# Side-chain changes in a nanobody modelled against an Actinomycetota lysozyme

The target is a protein annotated as a lysozyme from Actinomycetota, and the sequence may represent one domain of it.

Target sequence: MKRFEKITKLIPLLEAEETHGEWIIDREHKGTPDDPKQFPFVGYGRVACDLIDMVHECVDDNEDLGVRDYRGVLDGYGLPDEESVLAADISKCDGKCTLAMILTIVRGDRFCEGLLFSYLNNGKMLEWMKRLREIDGE

The site consists largely of two target stretches, Trp23 to Pro40 and Asp109 to Ser118, together with the helix residue Glu82. It combines aromatic and aliphatic side chains with charged ones.

The binder is a nanobody of 116 residues, numbered sequentially along the chain rather than by an antibody scheme.

Starting binder sequence: EVQLVESGGGLVQPGRSLTLSCAASGFTISRNTVGWYRQAPGKQRELVAAILAAGPIYADSVKGRFTISRDNAKNSIYLQMNSLRPEDTALYYCAAEEKATGTQYWGQGTQVTVSS

This is the structural model for those sequences.
Amino acid sequence: MKRFEKITKLIPLLEAEETHGEWIIDREHKGTPDDPKQFPFVGYGRVACDLIDMVHECVDDNEDLGVRDYRGVLDGYGLPDEESVLAADISKCDGKCTLAMILTIVRGDRFCEGLLFSYLNNGKMLEWMKRLREIDGE
Amino acid sequence: EVQLVESGGGLVQPGRSLTLSCAASGFTISRNTVGWYRQAPGKQRELVAAILAAGPIYADSVKGRFTISRDNAKNSIYLQMNSLRPEDTALYYCAAEEKATGTQYWGQGTQVTVSS
């Protein structure tokens, strides 16, 4: 059974593209109280947008994993903060843990501008997605 | 109460350097967007540099000359300005945004004047 295929099908698309997004800078507004500037944000490319959608769908398809409580899940795996998540040995993470790590970054991007972009650019997101593909092959 | 307090501005000759500092209080700068904007007389306020989760970004006009940095322990951001030019003359603002709320915070500005 391939539980994570919605996510893992995007691996070759992410590997093929030159960039996952771009910084958008507001050059149109005055930066005054009546015309406030928009601070820089990431304009994600199509594959990254698809990844966001497919992660949420995969979580919905796998309610039995309980990863909606991803903070609680990661806490139980001894990964309570970003430093521990970045340091984790992914080869020892099961599907529940790995999906929770991915969901943490996807959800965290709403609160920390460019978070997903940084994990796409540093290779960690692909590494975790590949772990899910490995698990589906078992 | 959130405050951003800039310092380090002044009058300098072309080609010289300045370091601007911004101390934040009531607001934690880690993992939030922080940066520097500037406004010359009669011009719109423009981005100079910002630090986001994926690292720093720079306006084309300052790239290679200016460096933004952050010290999370001191809750402060800095702008190292090298090879200053007359066109860098402006009021420089420290700025921050809480992405979760969209709330923007601005300092009062520190004047940098580059003149012979």

Each step makes one change to the baseline, meaning the best design so far in this computational series. All structures and binding outcomes described here are computed, not measured.

## 1. K99Y

K99Y, in CDR3, scores far below the baseline. Binder Lys99 lies against target residues Arg110 to Glu113, forming a salt bridge with Glu113 and a hydrogen bond to the Asp109 backbone. The variant cannot be placed reliably, but a neutral, bulky tyrosine probably fails to replace the charge and flexible reach of lysine.

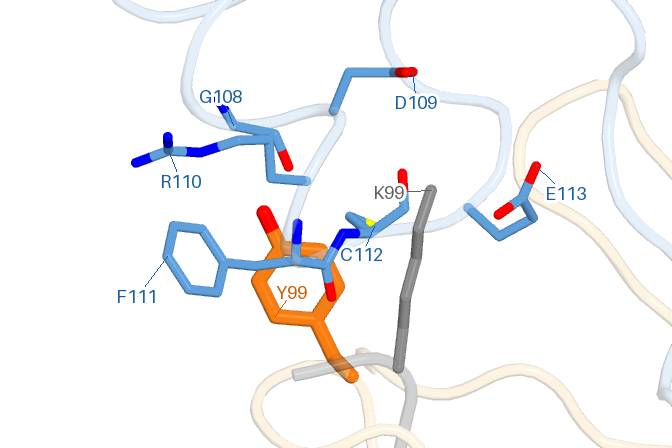
K99Y laid onto the baseline pose beside target Gly108 to Glu113, with the old side chain gray, the new one orange and target residues blue. Dashes in these pictures mark polar contacts in a single prediction; the text follows the consensus of the predictions, so the two can differ.

## 2. T33H

The CDR1 change T33H is disfavored by the calculation. Binder Thr33 rests against target Phe39. The larger histidine may crowd that ring, although the variant yields no dependable pose in which to check this.

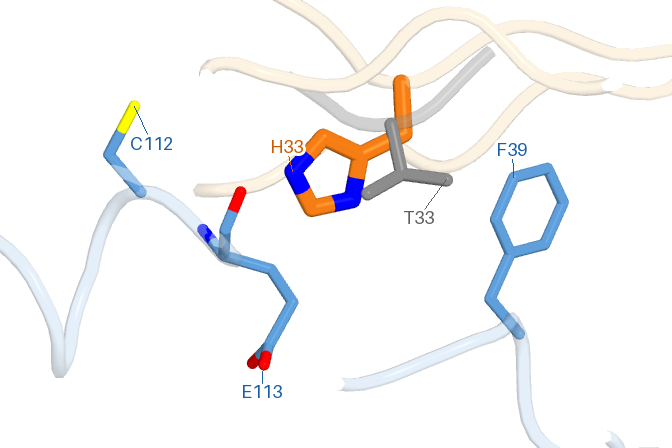
T33H with target Phe39, Cys112 and Glu113.

## 3. R31G

R31G, also in CDR1, is predicted to be severely damaging. Binder Arg31 forms a salt bridge with target Glu82, which glycine cannot make. The variant's placement is uncertain, and both the lost charge pair and a more flexible loop are plausible causes.

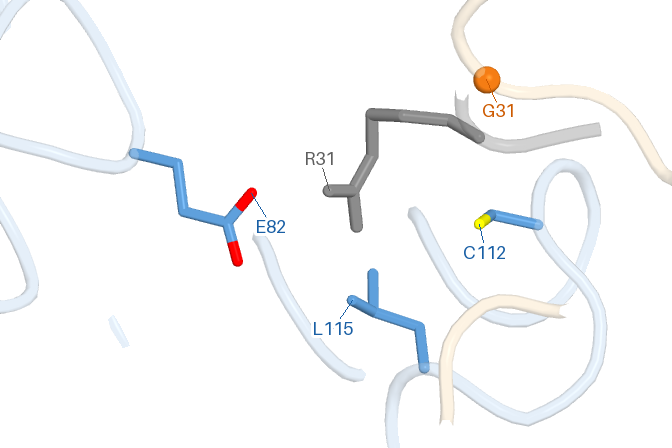
R31G with target Glu82, Cys112 and Leu115.

## 4. A54W

With A54W in CDR2, the modelled interface deteriorates sharply. The methyl group of binder Ala54 fits against target Trp23 and Ser118. No trustworthy pose emerges for tryptophan, which may simply be too large for this space.

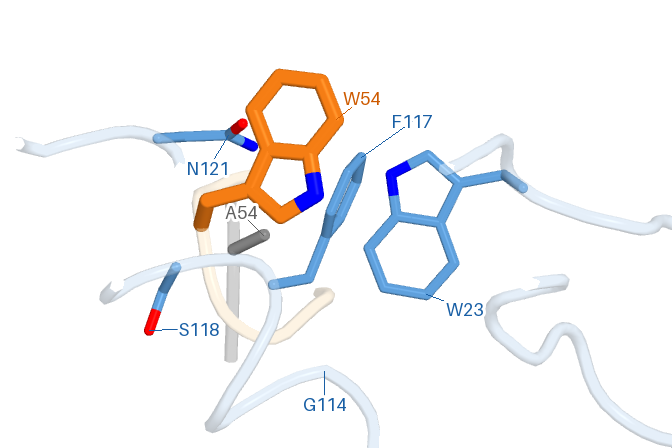
A54W laid onto the baseline pose beside target Trp23, Gly114, Phe117, Ser118 and Asn121.

## 5. I57H

The CDR2 variant I57H scores below the baseline. Binder Ile57 covers a hydrophobic patch of target Trp23, Ile25 and Pro40. The flat, more polar histidine presumably matches this patch less well, though its own contacts remain unresolved.

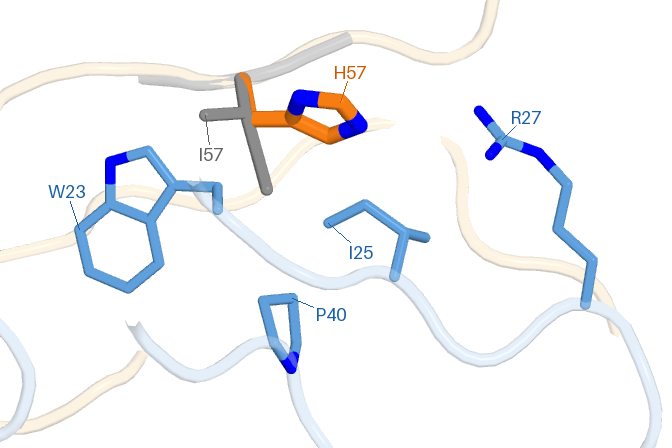
I57H with target Trp23, Ile25, Arg27 and Pro40.

## 6. E97I

E97I, in CDR3, is disfavored by the calculation. Binder Glu97 lies against target Phe39, probably through its methylene groups, and the variant has no reliable pose. A branched side chain may fit poorly here even though it is more hydrophobic.

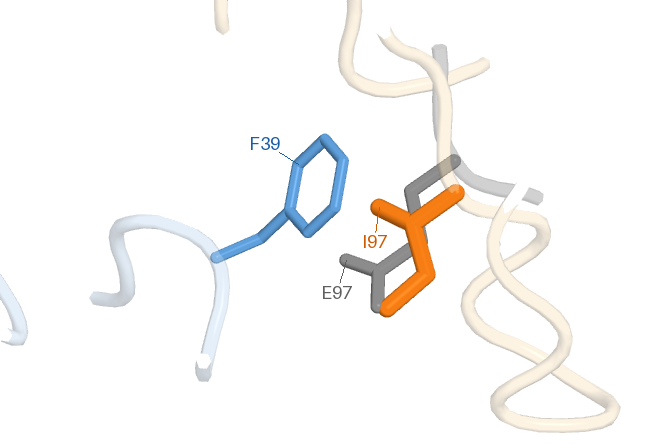
E97I with target Phe39.

## 7. N32Q

N32Q, in CDR1, is predicted to be tolerated, with no clear gain, and is not carried forward. Binder Asn32 has no consistent target contact, and the longer glutamine only grazes target Phe111, apparently too lightly to matter.

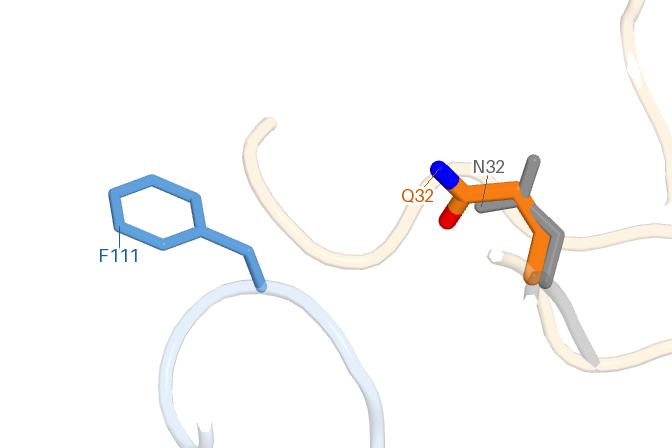
N32Q with target Phe111.

## 8. L52N

With L52N in CDR2, the modelled interface improves, and this variant becomes the baseline. Binder Leu52 contacts target Trp23, Pro40 and Glu113, whereas asparagine retains only Trp23 and Glu113. Nearby, binder Ala50 now reaches target Pro40 and binder Ala54 meets target Gly114. A smaller, polar side chain may suit the acidic neighborhood and let the loop settle closer.

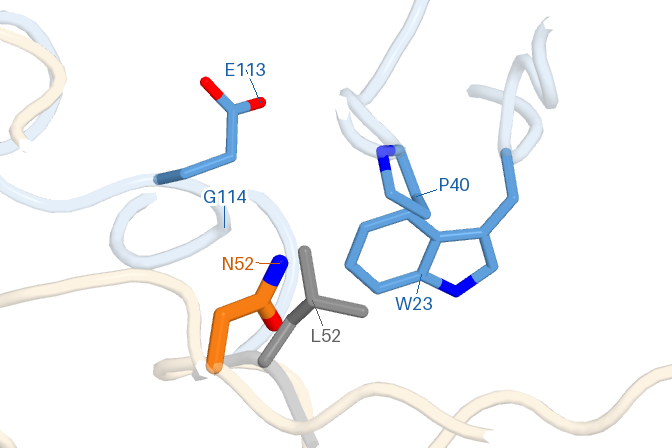
L52N with target Trp23, Pro40, Glu113 and Gly114.

## 9. I29F

The CDR1 change I29F scores level with the baseline and is not kept. Neither side chain engages the target steadily. The contact between binder Ala50 and target Pro40 disappears at no evident cost.

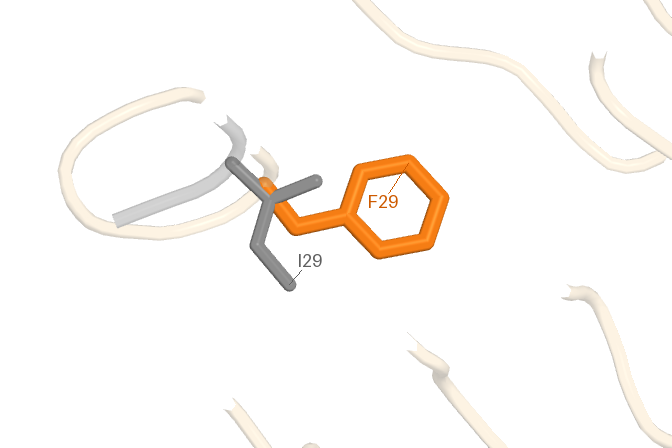
I29F, with no target residue near enough to draw.

## 10. G102R

G102R, in CDR3, is neutral in the calculation, so the baseline stands. Neither residue makes a lasting target contact. Binder Thr33 loses target Phe39 and binder Ala50 loses target Pro40, which suggests that these two contacts contribute little.

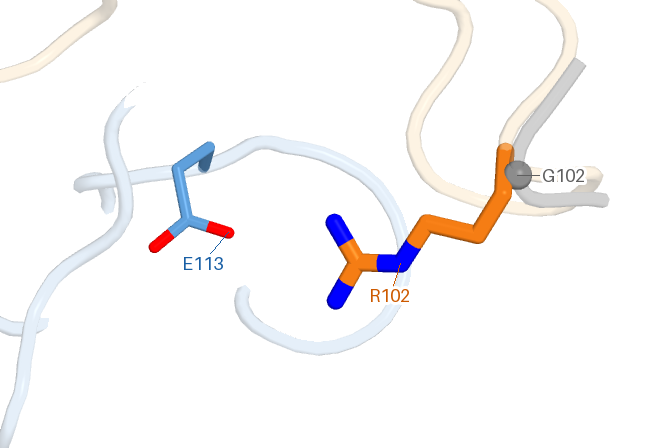
G102R with target Glu113.

## 11. T101S

The neighboring change T101S is predicted to be tolerated without benefit and is not retained. Both threonine and serine lack steady contact with the target, consistent with a dispensable methyl group.

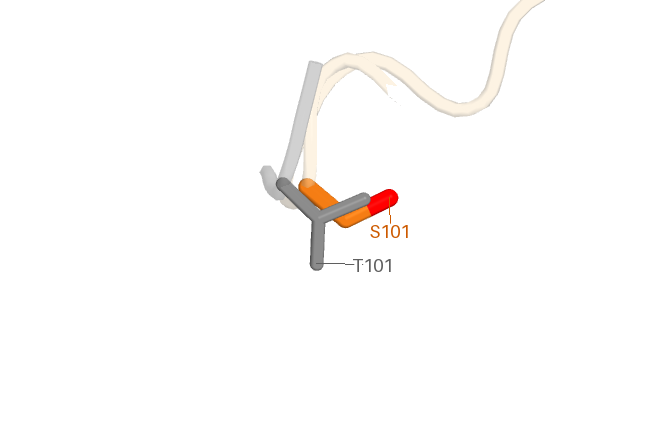
T101S, with no target residue close enough to show.

## 12. A53V

A53V, in CDR2, is predicted to be advantageous and joins L52N in the baseline. Binder Ala53 touches target Gly114 and Leu115 and shares a backbone hydrogen bond with Glu113. Valine instead sits against target Cys112 and Gly114, while binder Asn52 takes over hydrogen bonding to the Glu113 backbone. Binder Ala50 and Ala100 lose their contacts with target Pro40 and Phe111, respectively. A closer fit to the target loop plausibly outweighs those losses.

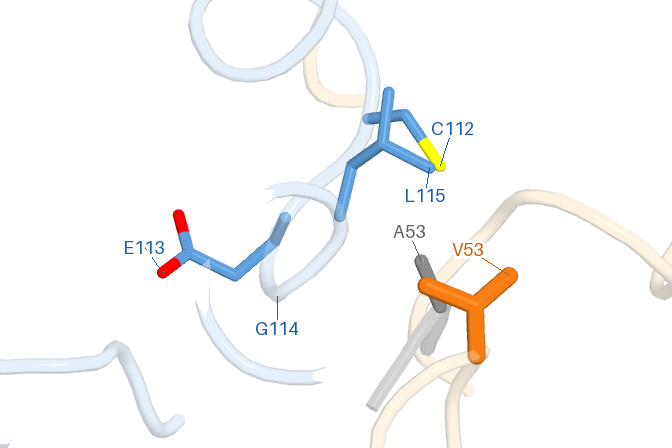
A53V with target Cys112, Glu113, Gly114 and Leu115.

## 13. A96W

The CDR3 variant A96W scores below the new baseline. Alanine and tryptophan alike only brush target Phe39, so the contacts do not explain the decline.

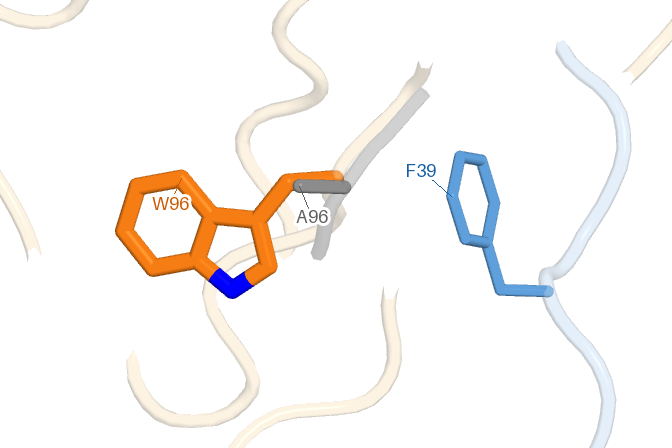
A96W with target Phe39.

## 14. N52L

N52L, which restores the starting residue, is strongly disfavored by the calculation. Leucine contacts target Trp23 and Glu113 but lacks the hydrogen bond from asparagine to the Glu113 backbone. Binder Val53 also loses target Gly114, and binder Ile57 loses target Ile25. Two gains do not compensate: a hydrogen bond from binder Arg45 to the target Gly31 backbone, and a contact between binder Ala54 and target Ser118. The penalty exceeds the gain in step 8, suggesting that Asn52 matters more once Val53 is present.

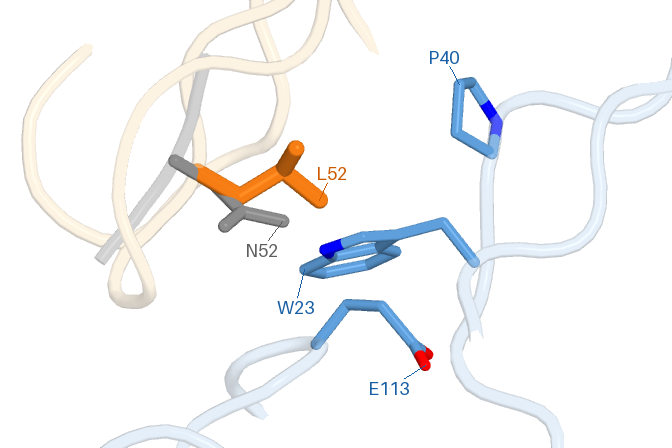
N52L with target Trp23, Pro40 and Glu113.

## 15. V53S

With V53S, the modelled interface deteriorates greatly. Serine gives up the contacts of valine with target Cys112 and Gly114 and touches Leu115 instead. Since valine scores above both alanine and serine, this position appears to reward moderate nonpolar bulk.

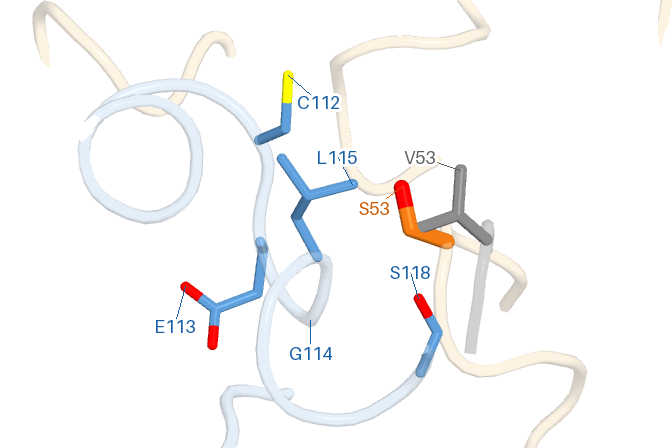
V53S with target Cys112 to Leu115 and Ser118.

## 16. E97R

E97R, in CDR3, is predicted to be damaging. Arginine keeps the contact with target Phe39 and adds a salt bridge to target Glu113, while binder Gln104 gains a hydrogen bond to the Phe39 backbone. However, binder Arg31 loses its salt bridge with target Glu82, and binder Ala54 and Trp106 lose target Trp23 and Phe39, respectively. The new charge pair seems to come at the expense of the wider fit.

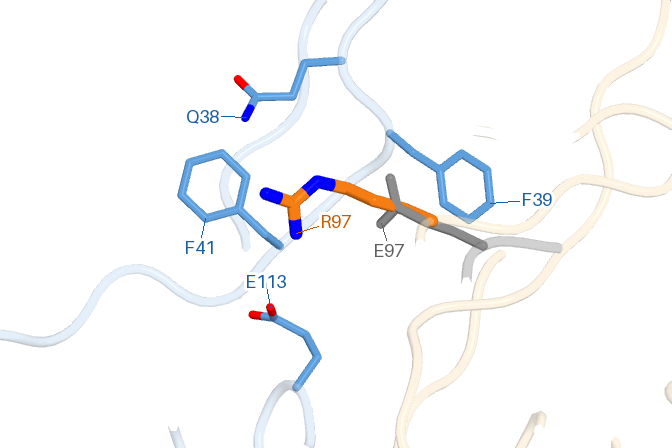
E97R with target Gln38, Phe39, Phe41 and Glu113.

## 17. I57Q

The CDR2 change I57Q scores below the baseline. Binder Ile57 spans target Trp23, Ile25 and Pro40, but glutamine reaches only Trp23, although binder Ala50 regains Pro40. Together with I57H, this points to a preference for a nonpolar side chain over the patch.

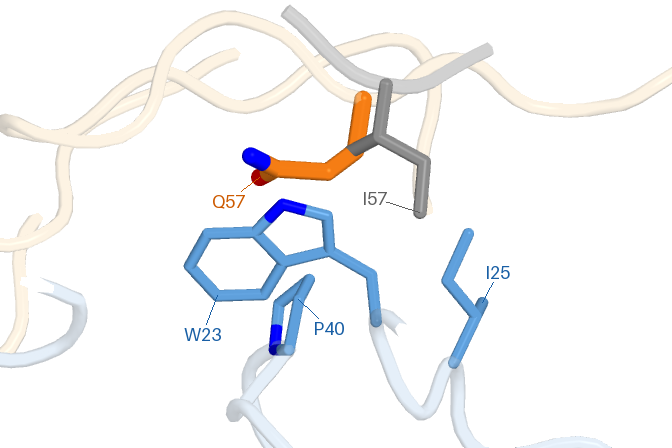
I57Q with target Trp23, Ile25 and Pro40.

## Final design and preferences of the site

The best design carries L52N and A53V. It scores far above the starting design, and its interface is predicted with moderate confidence.

Final binder sequence: EVQLVESGGGLVQPGRSLTLSCAASGFTISRNTVGWYRQAPGKQRELVAAINVAGPIYADSVKGRFTISRDNAKNSIYLQMNSLRPEDTALYYCAAEEKATGTQYWGQGTQVTVSS

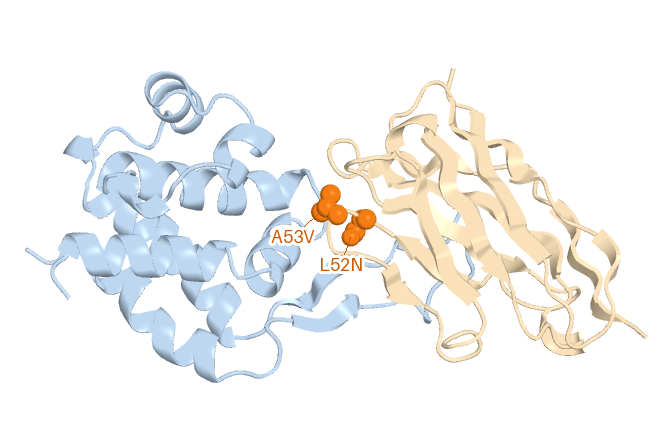
The final complex, with the target pale blue, the binder pale orange and the side chains changed by L52N and A53V as orange spheres.

The predictions favor a CDR2 fitted closely to the target. This means asparagine at binder position 52 to hydrogen-bond with the target Glu113 backbone, valine at 53 against target Cys112 and Gly114, a small residue at 54, and an aliphatic one at 57 over target Trp23, Ile25 and Pro40. They also favor keeping two positive charges, binder Arg31 and Lys99, opposite target Glu82 and Glu113.

Target Phe39 is surrounded by binder Tyr37, Ala95, Glu97, Gln104 and Trp106. Of these only position 97 is varied, and glutamate is preferred there to isoleucine or arginine. The changes tried at binder positions 29, 32, 101 and 102 make little predicted difference. The calculations advise against tryptophan at binder positions 54 and 96, histidine at 33, leucine at 52, polar replacements at 53 and 57, and removal of either salt bridge.